# Design review: a nanobody against a DUF47 family protein

The starting design was a 116-residue nanobody (VHH) directed at a DUF47 family protein from Nitrososphaerota, possibly one domain of it. All structures and binding effects here were computed rather than measured, and may be mistaken.

Target: MKKYIIGATDVKIITLGLSIYREALLETARRFLSGYNVSHELKEAIHREVQALEELLSKMSPDSEFVLTSPDKETRSILMSGCRVFSEVFELVKSRLSEKVEKLDSKEIDYLEKRLKDLLESPVLLEA

Starting design: EVQLVESGGGLVQAGGSLGLSCSASGLPLSGFYTGWYRQAPGKQREFVARISSFGVIRYADTVKGRFTISRDNAKNTVYLQMNSLKPEDTAVYYCSSSLVGRGEYWGQGTLVTVSS

This is the structural model for those sequences.
């Protein structure tokens, strides 16, 4: 039995990313699933993805560590999806702030970039 | 049924340009990560370009500065403009669309041949 600890900061990144992803899926459902351009198989896939995200999120608290005990491939994939969505949104926010010539605390930006790089390259989340 | 249909492939001389398109039905490309992969004969399929549902664009290093990906949400179509083509760009180009790393859909591919 193998236990991995995801620190509280990384849990915040993952849970925020998963929450944003969930909202994006629900928005896709609201805008498109009532329309004529969305297949039944896609509707089912979105529903299953939302259910998986909600189940994992119910086990996590953004203010505390999260312990992974022998995680399966699906759990690893969902956690990684959270990291990727957060990373994409973070890039967009950085780009928009750079366009407006507002200066942000570069130490906090650098710290988040390091955590995201470490998470996206994590052997625990990448390995099946 | 989800379908991705590529078009625009063909024969072009080195240094030339070619535009590919990927039309989707059964899914809204604006909600998906959609991009292009290519496979040369006897080689593994490799990443070319991707545009995310958030509008973030990424390119393989081998095509940066020469290729441009774009999306037209009204037409539910993603484009790949290929300029300064080289013989090593010869491959079957595949359109792919996915939710964040899950649930991939693939087109049938379109052949691009770049003659020297």

Numbering is sequential along each chain, with no antibody scheme applied.

The nanobody lay across a mostly helical surface. In CDR2, F54 rested on the target's I20, V85, E88, V89 and L92, V56 on E88 and L92, and R58 formed a salt bridge with E88. In CDR3, L99 met target L25, V100 sat among Y21, S81, R84 and V85, and R102 paired with E49 and E74. CDR1 placed F32 against target L42 and Y33 against E88, while its G26 shared a backbone hydrogen bond with S39.

Each round made one mutation in the template, meaning the best design so far, and was judged against it.

## Around the three loops

Round 1 assessed V56I in CDR2, and predicted binding was on par with the template's. Isoleucine leaned on the target's E88 and L92 just as valine had, so its extra carbon found no new partner.

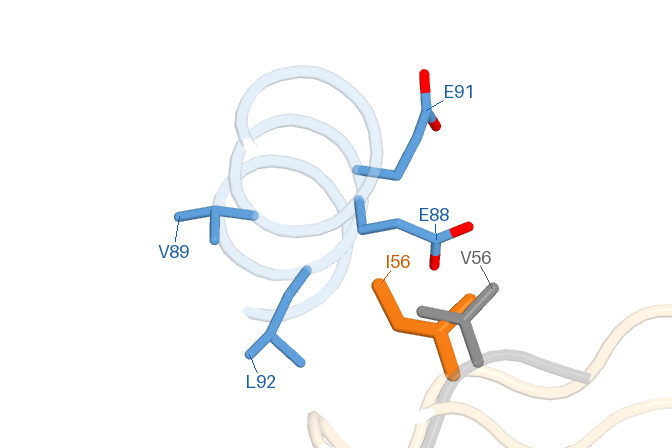
V56I beside target E88, V89, E91 and L92, with the old side chain gray, the new one orange and target residues blue. Throughout, dashed lines are the polar contacts of just the one model drawn; the description keeps to bonds found in a majority of the models.

Round 2 made F32V in CDR1, and modelled binding was greatly diminished. The phenylalanine had covered target L42, whereas the valine variant could not be placed reliably. A short, branched side chain probably lacked the reach for this hydrophobic contact.

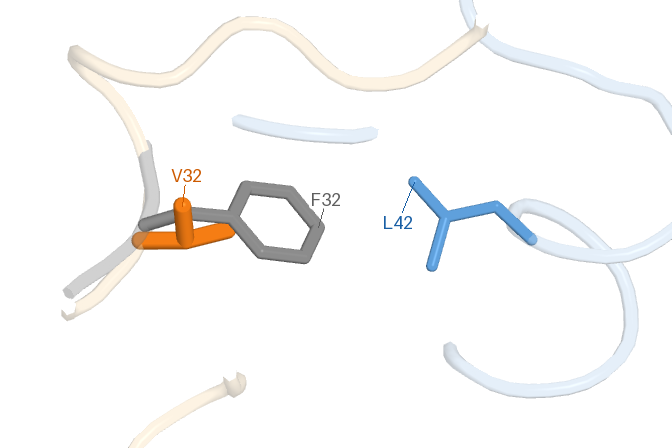
The binder's F32V with target L42.

In round 3, E104R in CDR3 was computed to be binding-neutral. Neither side chain held a lasting contact with the target, which may be why reversing the charge mattered little. Elsewhere, binder R50 gained a salt bridge to target E88 and R102 lost a hydrogen bond to target S77.

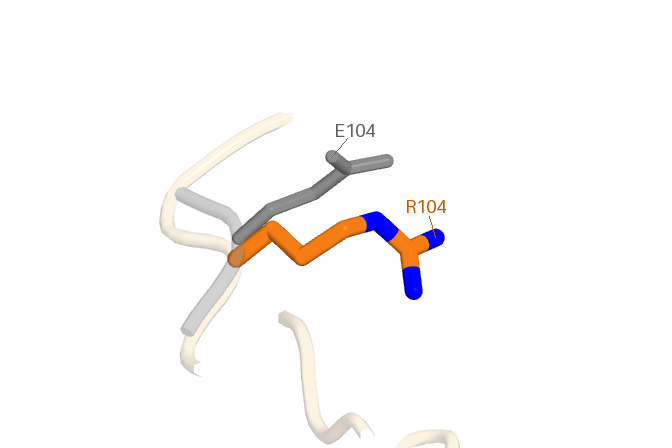
E104R, with no target residue near enough to draw.

The binder bearing V56L, in round 4, was expected to stick about as well as the template. Leucine kept the contact with target E88 but let go of L92. With three aliphatic residues performing alike, the exact shape at this position seemed unimportant.

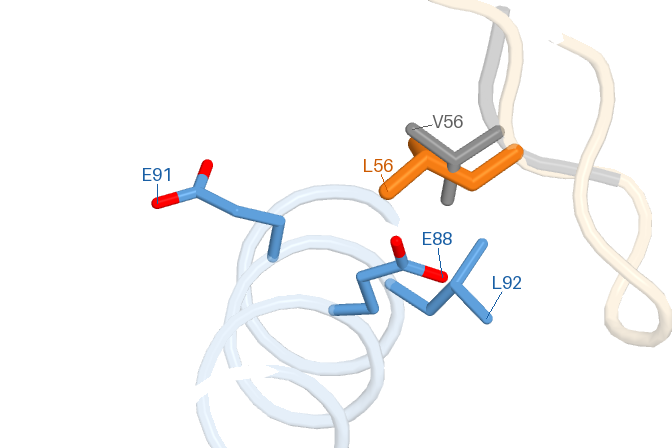
V56L near target E88, E91 and L92.

## CDR3 against the helices

In round 5, L99A lowered the predicted affinity. Leucine had rested on target L25, and with alanine no dependable pose emerged. Trimming the side chain to a methyl group presumably removed hydrophobic contact that helped seat the loop.

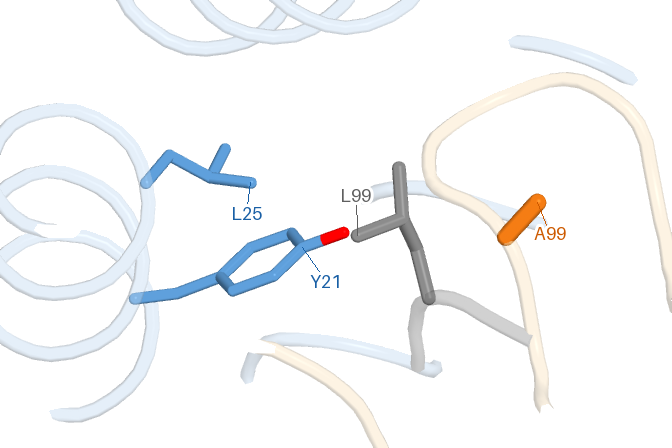
L99A with target Y21 and L25.

Round 6 assessed G101N, whose modelled binding was stronger than the template's. Glycine had made no stable contact. Asparagine hydrogen-bonded to the target's R84 and the backbone of S77, and lay against M80 and R84. An amide can both donate and accept hydrogen bonds, which plausibly suited this partly polar patch. Binder L99 also picked up target E49, while V100 and R102 lost their hydrogen bonds to target S81 and S77, respectively. G101N was carried forward.

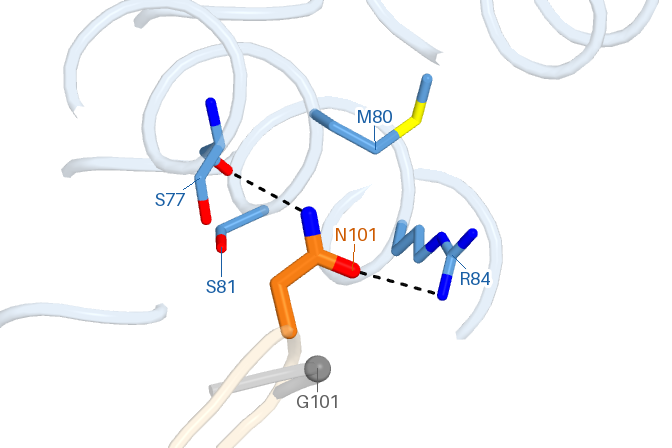
G101N among target S77, M80, S81 and R84.

Round 7 made V100I, and computed binding was diminished. Valine had touched the target's Y21, S81, R84 and V85; isoleucine kept only Y21 and S81, adding a backbone hydrogen bond to Y21. Its neighbors shifted too: L99 traded target E49 for L25 and I46, and N101 traded its bond to the S77 backbone for one to E49. In CDR1, L27 lost target L42. The larger side chain may have reseated the loop less favorably in this template.

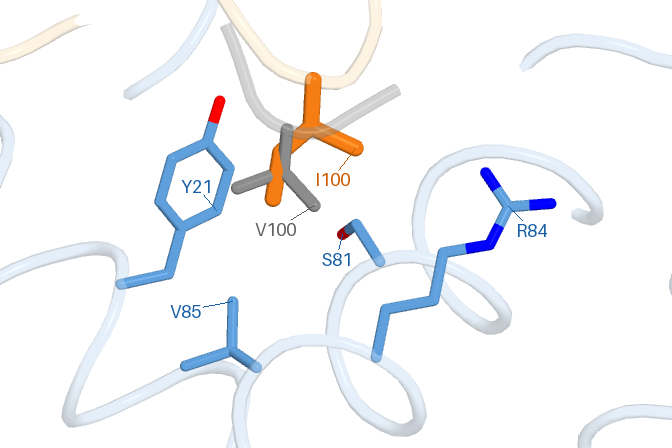
V100I with target Y21, S81, R84 and V85.

Applied in round 8, L99Y was predicted to disfavor binding. Leucine had been lying against target E49, while tyrosine met Y21, L25 and A45 instead. Reaching more residues did not help, perhaps because a rigid ring with a polar tip fitted the space poorly.

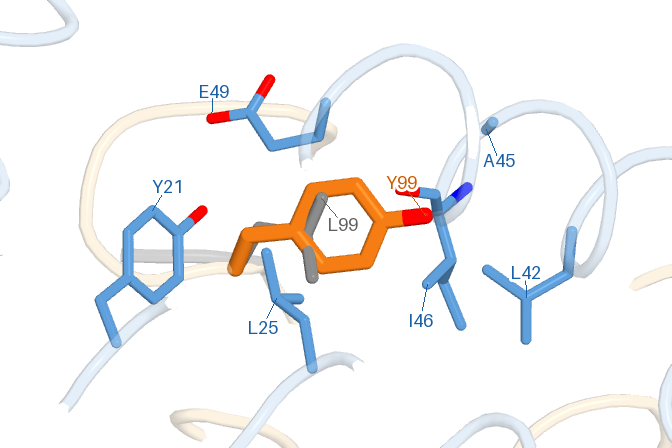
L99Y surrounded by target Y21, L25, L42, A45, I46 and E49.

With L99I in round 9, the binder was expected to stick less well than the template. Isoleucine touched target Y21 in place of E49, and the binder's L27 and V100 lost target L42 and V85, respectively. Since a smaller residue, a larger one and an isomer had all fallen short, this site appeared to select for leucine's shape as well as its hydrophobicity.

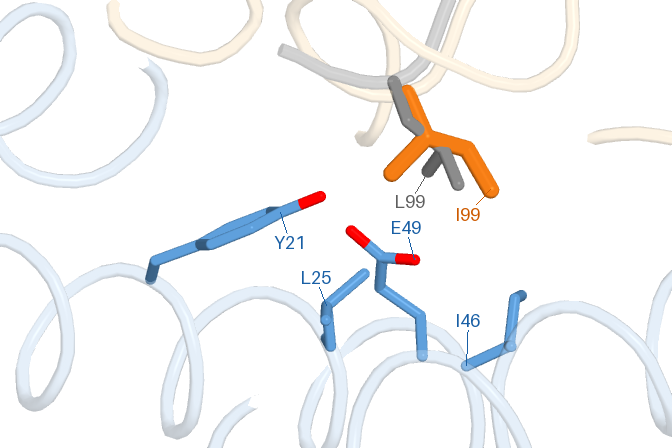
L99I near target Y21, L25, I46 and E49.

In round 10, N101Q left the predicted affinity essentially unchanged. Glutamine kept the hydrogen bond to target R84 and the contact with M80, and added S81, but gave up the bond to the S77 backbone and the packing against R84. Either amide length seemed to serve, and asparagine stayed.

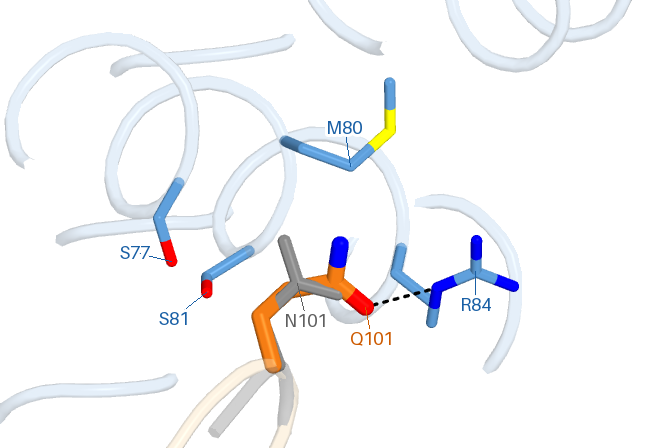
N101Q with target S77, M80, S81 and R84.

## CDR2 and CDR1

Round 11 assessed F54Y, and its computed binding was weaker than the template's. Phenylalanine sat on the target's I20, A24, V85 and V89. Tyrosine kept all of these except A24, and binder Y105 gained a contact with target E41. The added hydroxyl found no hydrogen-bond partner on this nonpolar patch, so the cost of drawing it away from water may have gone unpaid.

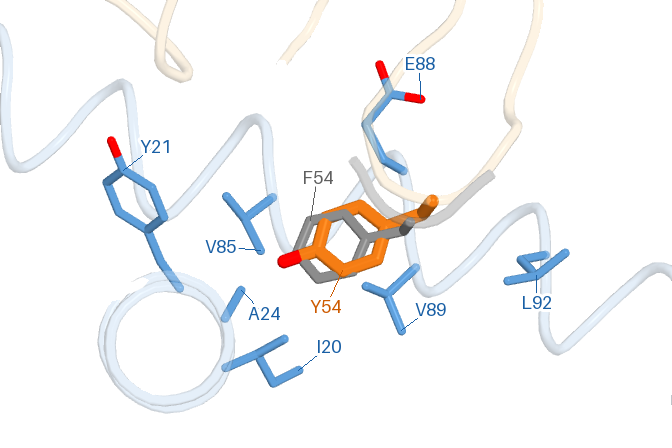
F54Y over target I20, Y21, A24, V85, E88, V89 and L92.

Round 12 made Y33D, with predicted binding preserved. Tyrosine had leaned on target E88, and aspartate made no persistent contact. The binder's V2, L99 and R102 gained contacts with target L42, I46 and A45, respectively, while G26 lost its bond to S39 and V100 lost R84 and V85. These shifts may have offset one another; the ring itself appeared dispensable.

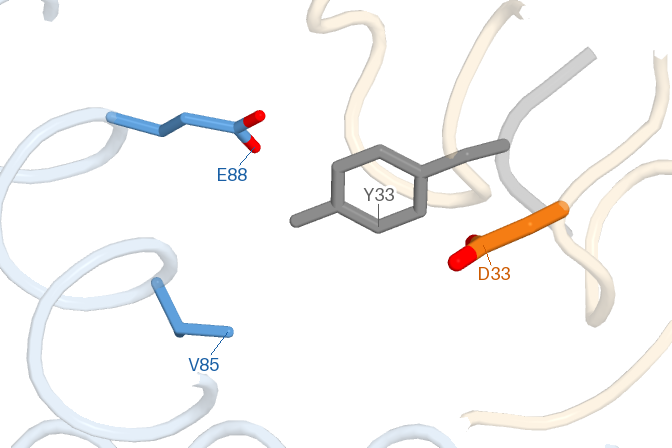
Y33D beside target V85 and E88.

In round 13, S30A was binding-neutral in the model. Serine had hydrogen-bonded to the target's R31, which alanine only grazed, and binder N101 gained a contact with target S81. The lost bond was evidently worth little, as is common when water can replace a polar partner.

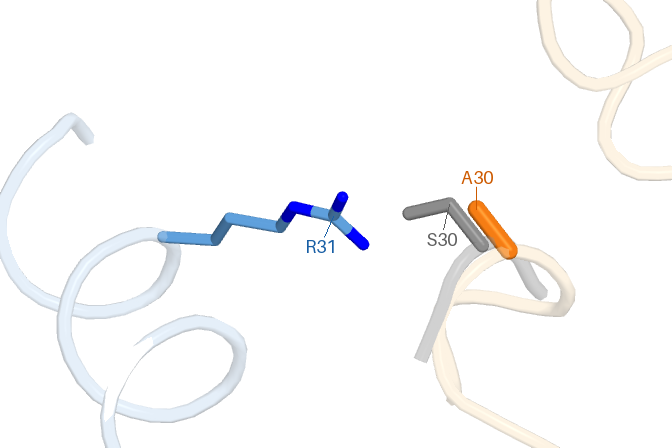
The binder's S30A with target R31.

The binder bearing S53L, in round 14, was predicted to stick better than the template. Serine had no regular partner on the target, and leucine merely brushed A24. So faint a contact did not explain the gain, though leucine may have extended the nonpolar surface beside the binder's F54. S53L joined G101N in the template.

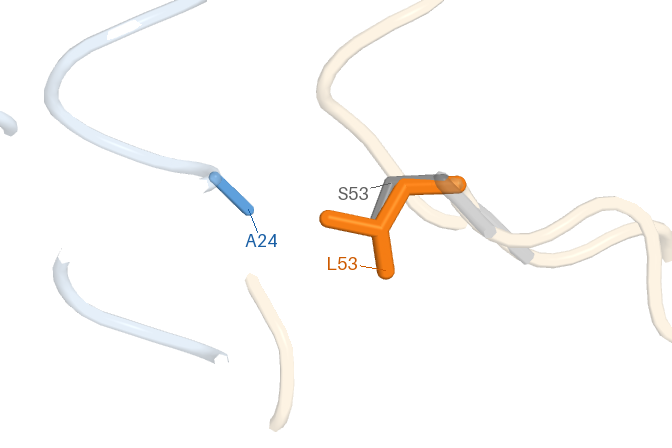
S53L near target A24.

## The Y21 and L42 regions

Round 15 applied V100I to the updated template, and it raised the predicted affinity. As before, isoleucine kept target Y21 and S81 and released R84 and V85. This time its backbone hydrogen-bonded to E49 in addition to Y21, which valine's backbone already reached. The binder's P28, F54 and L99 gained contacts with target F32, A24 and A45, respectively. Meanwhile, binder G26 lost its bond to S39, and N101 lost M80 and the S77 backbone.

S53L was the only sequence difference from round 7, so the value of isoleucine apparently depended on it, perhaps through a change in how the whole binder settled. V100I was carried forward.

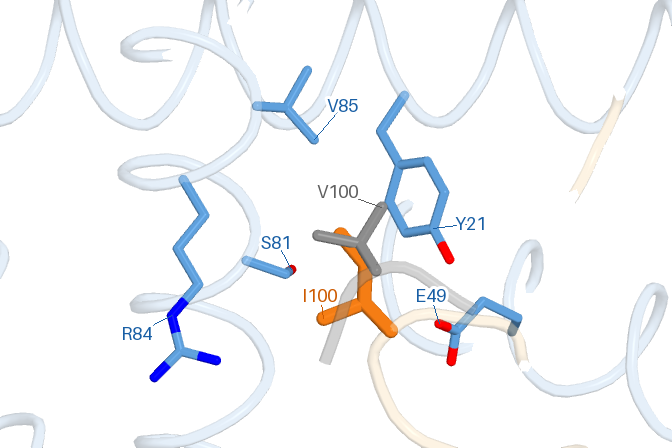
V100I with target Y21, E49, S81, R84 and V85.

Round 16 assessed G26M, and modelled binding matched the template's. Glycine had only skimmed the target's N37 and L42, whereas methionine lay along N37, V38 and S39. Contact with this loop brought no evident benefit, possibly because a flexible side chain at the rim buries little surface.

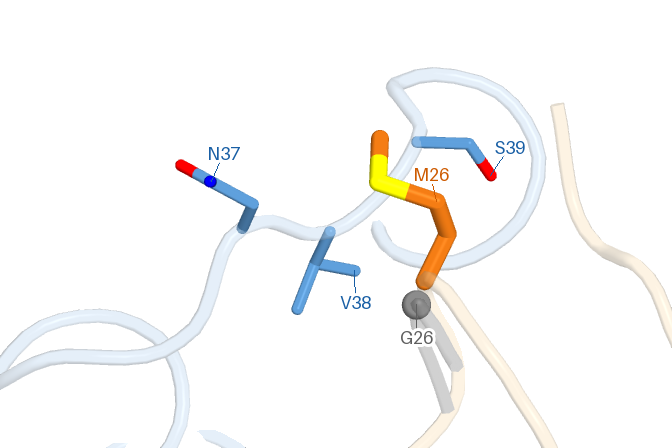
G26M along target N37, V38 and S39.

Round 17 made F32L in the binder, and computed binding was preserved. Phenylalanine had touched target L42 and I46, and leucine retained L42. Binder G26 regained its backbone bond to target S39, while L27 and Y105 came off L42. Set beside the earlier valine result, though on a different template, this suggested that hydrophobic reach mattered more than aromaticity.

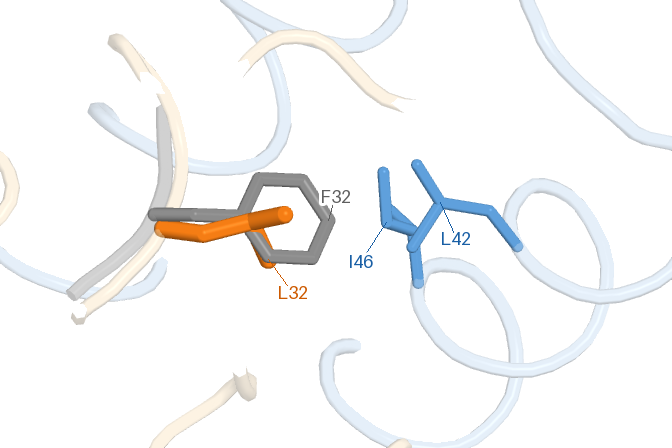
The binder's F32L against target L42 and I46.

## What this target wants

The best design carried S53L, V100I and G101N. It was predicted to bind far better than the starting design, with a confidently modelled interface.

Final design: EVQLVESGGGLVQAGGSLGLSCSASGLPLSGFYTGWYRQAPGKQREFVARISLFGVIRYADTVKGRFTISRDNAKNTVYLQMNSLKPEDTAVYYCSSSLINRGEYWGQGTLVTVSS

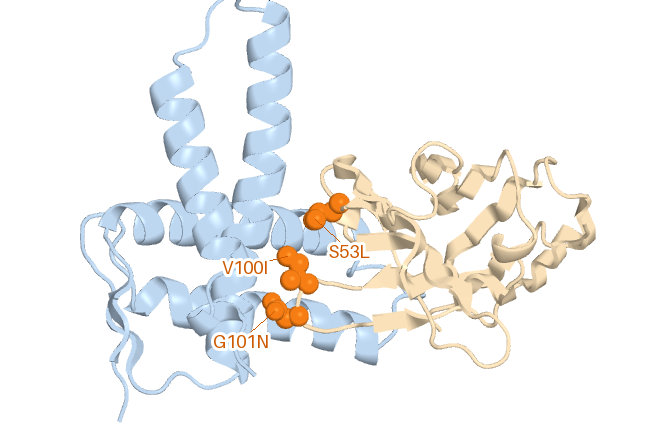
The whole final complex, with the target pale blue, the binder pale orange and the side chains changed from the start as orange spheres.

The predictions favored three hydrophobic anchors on the binder: phenylalanine at 54 on the target's I20, A24, V85 and V89; phenylalanine or leucine at 32 on target L42; and leucine at 99, which ended against target A45, I46 and E49. Leucine was also preferred at binder position 53, and isoleucine at 100, against target Y21 and S81, won only with that leucine present.

Polar contacts converged on target E49. The binder's I100 backbone and N101 hydrogen-bonded to it, and R102, which was never varied, formed salt bridges with it and E74. Position 101 favored an amide side chain, with N101 finishing against target E49, S77 and I78, away from its initial partners M80 and R84.

Binder positions 26, 30, 33, 56 and 104 tolerated the substitutions tried, without predicted gain. The models argued against valine at 32, a hydroxyl on the ring at 54, and alanine, tyrosine or isoleucine at 99.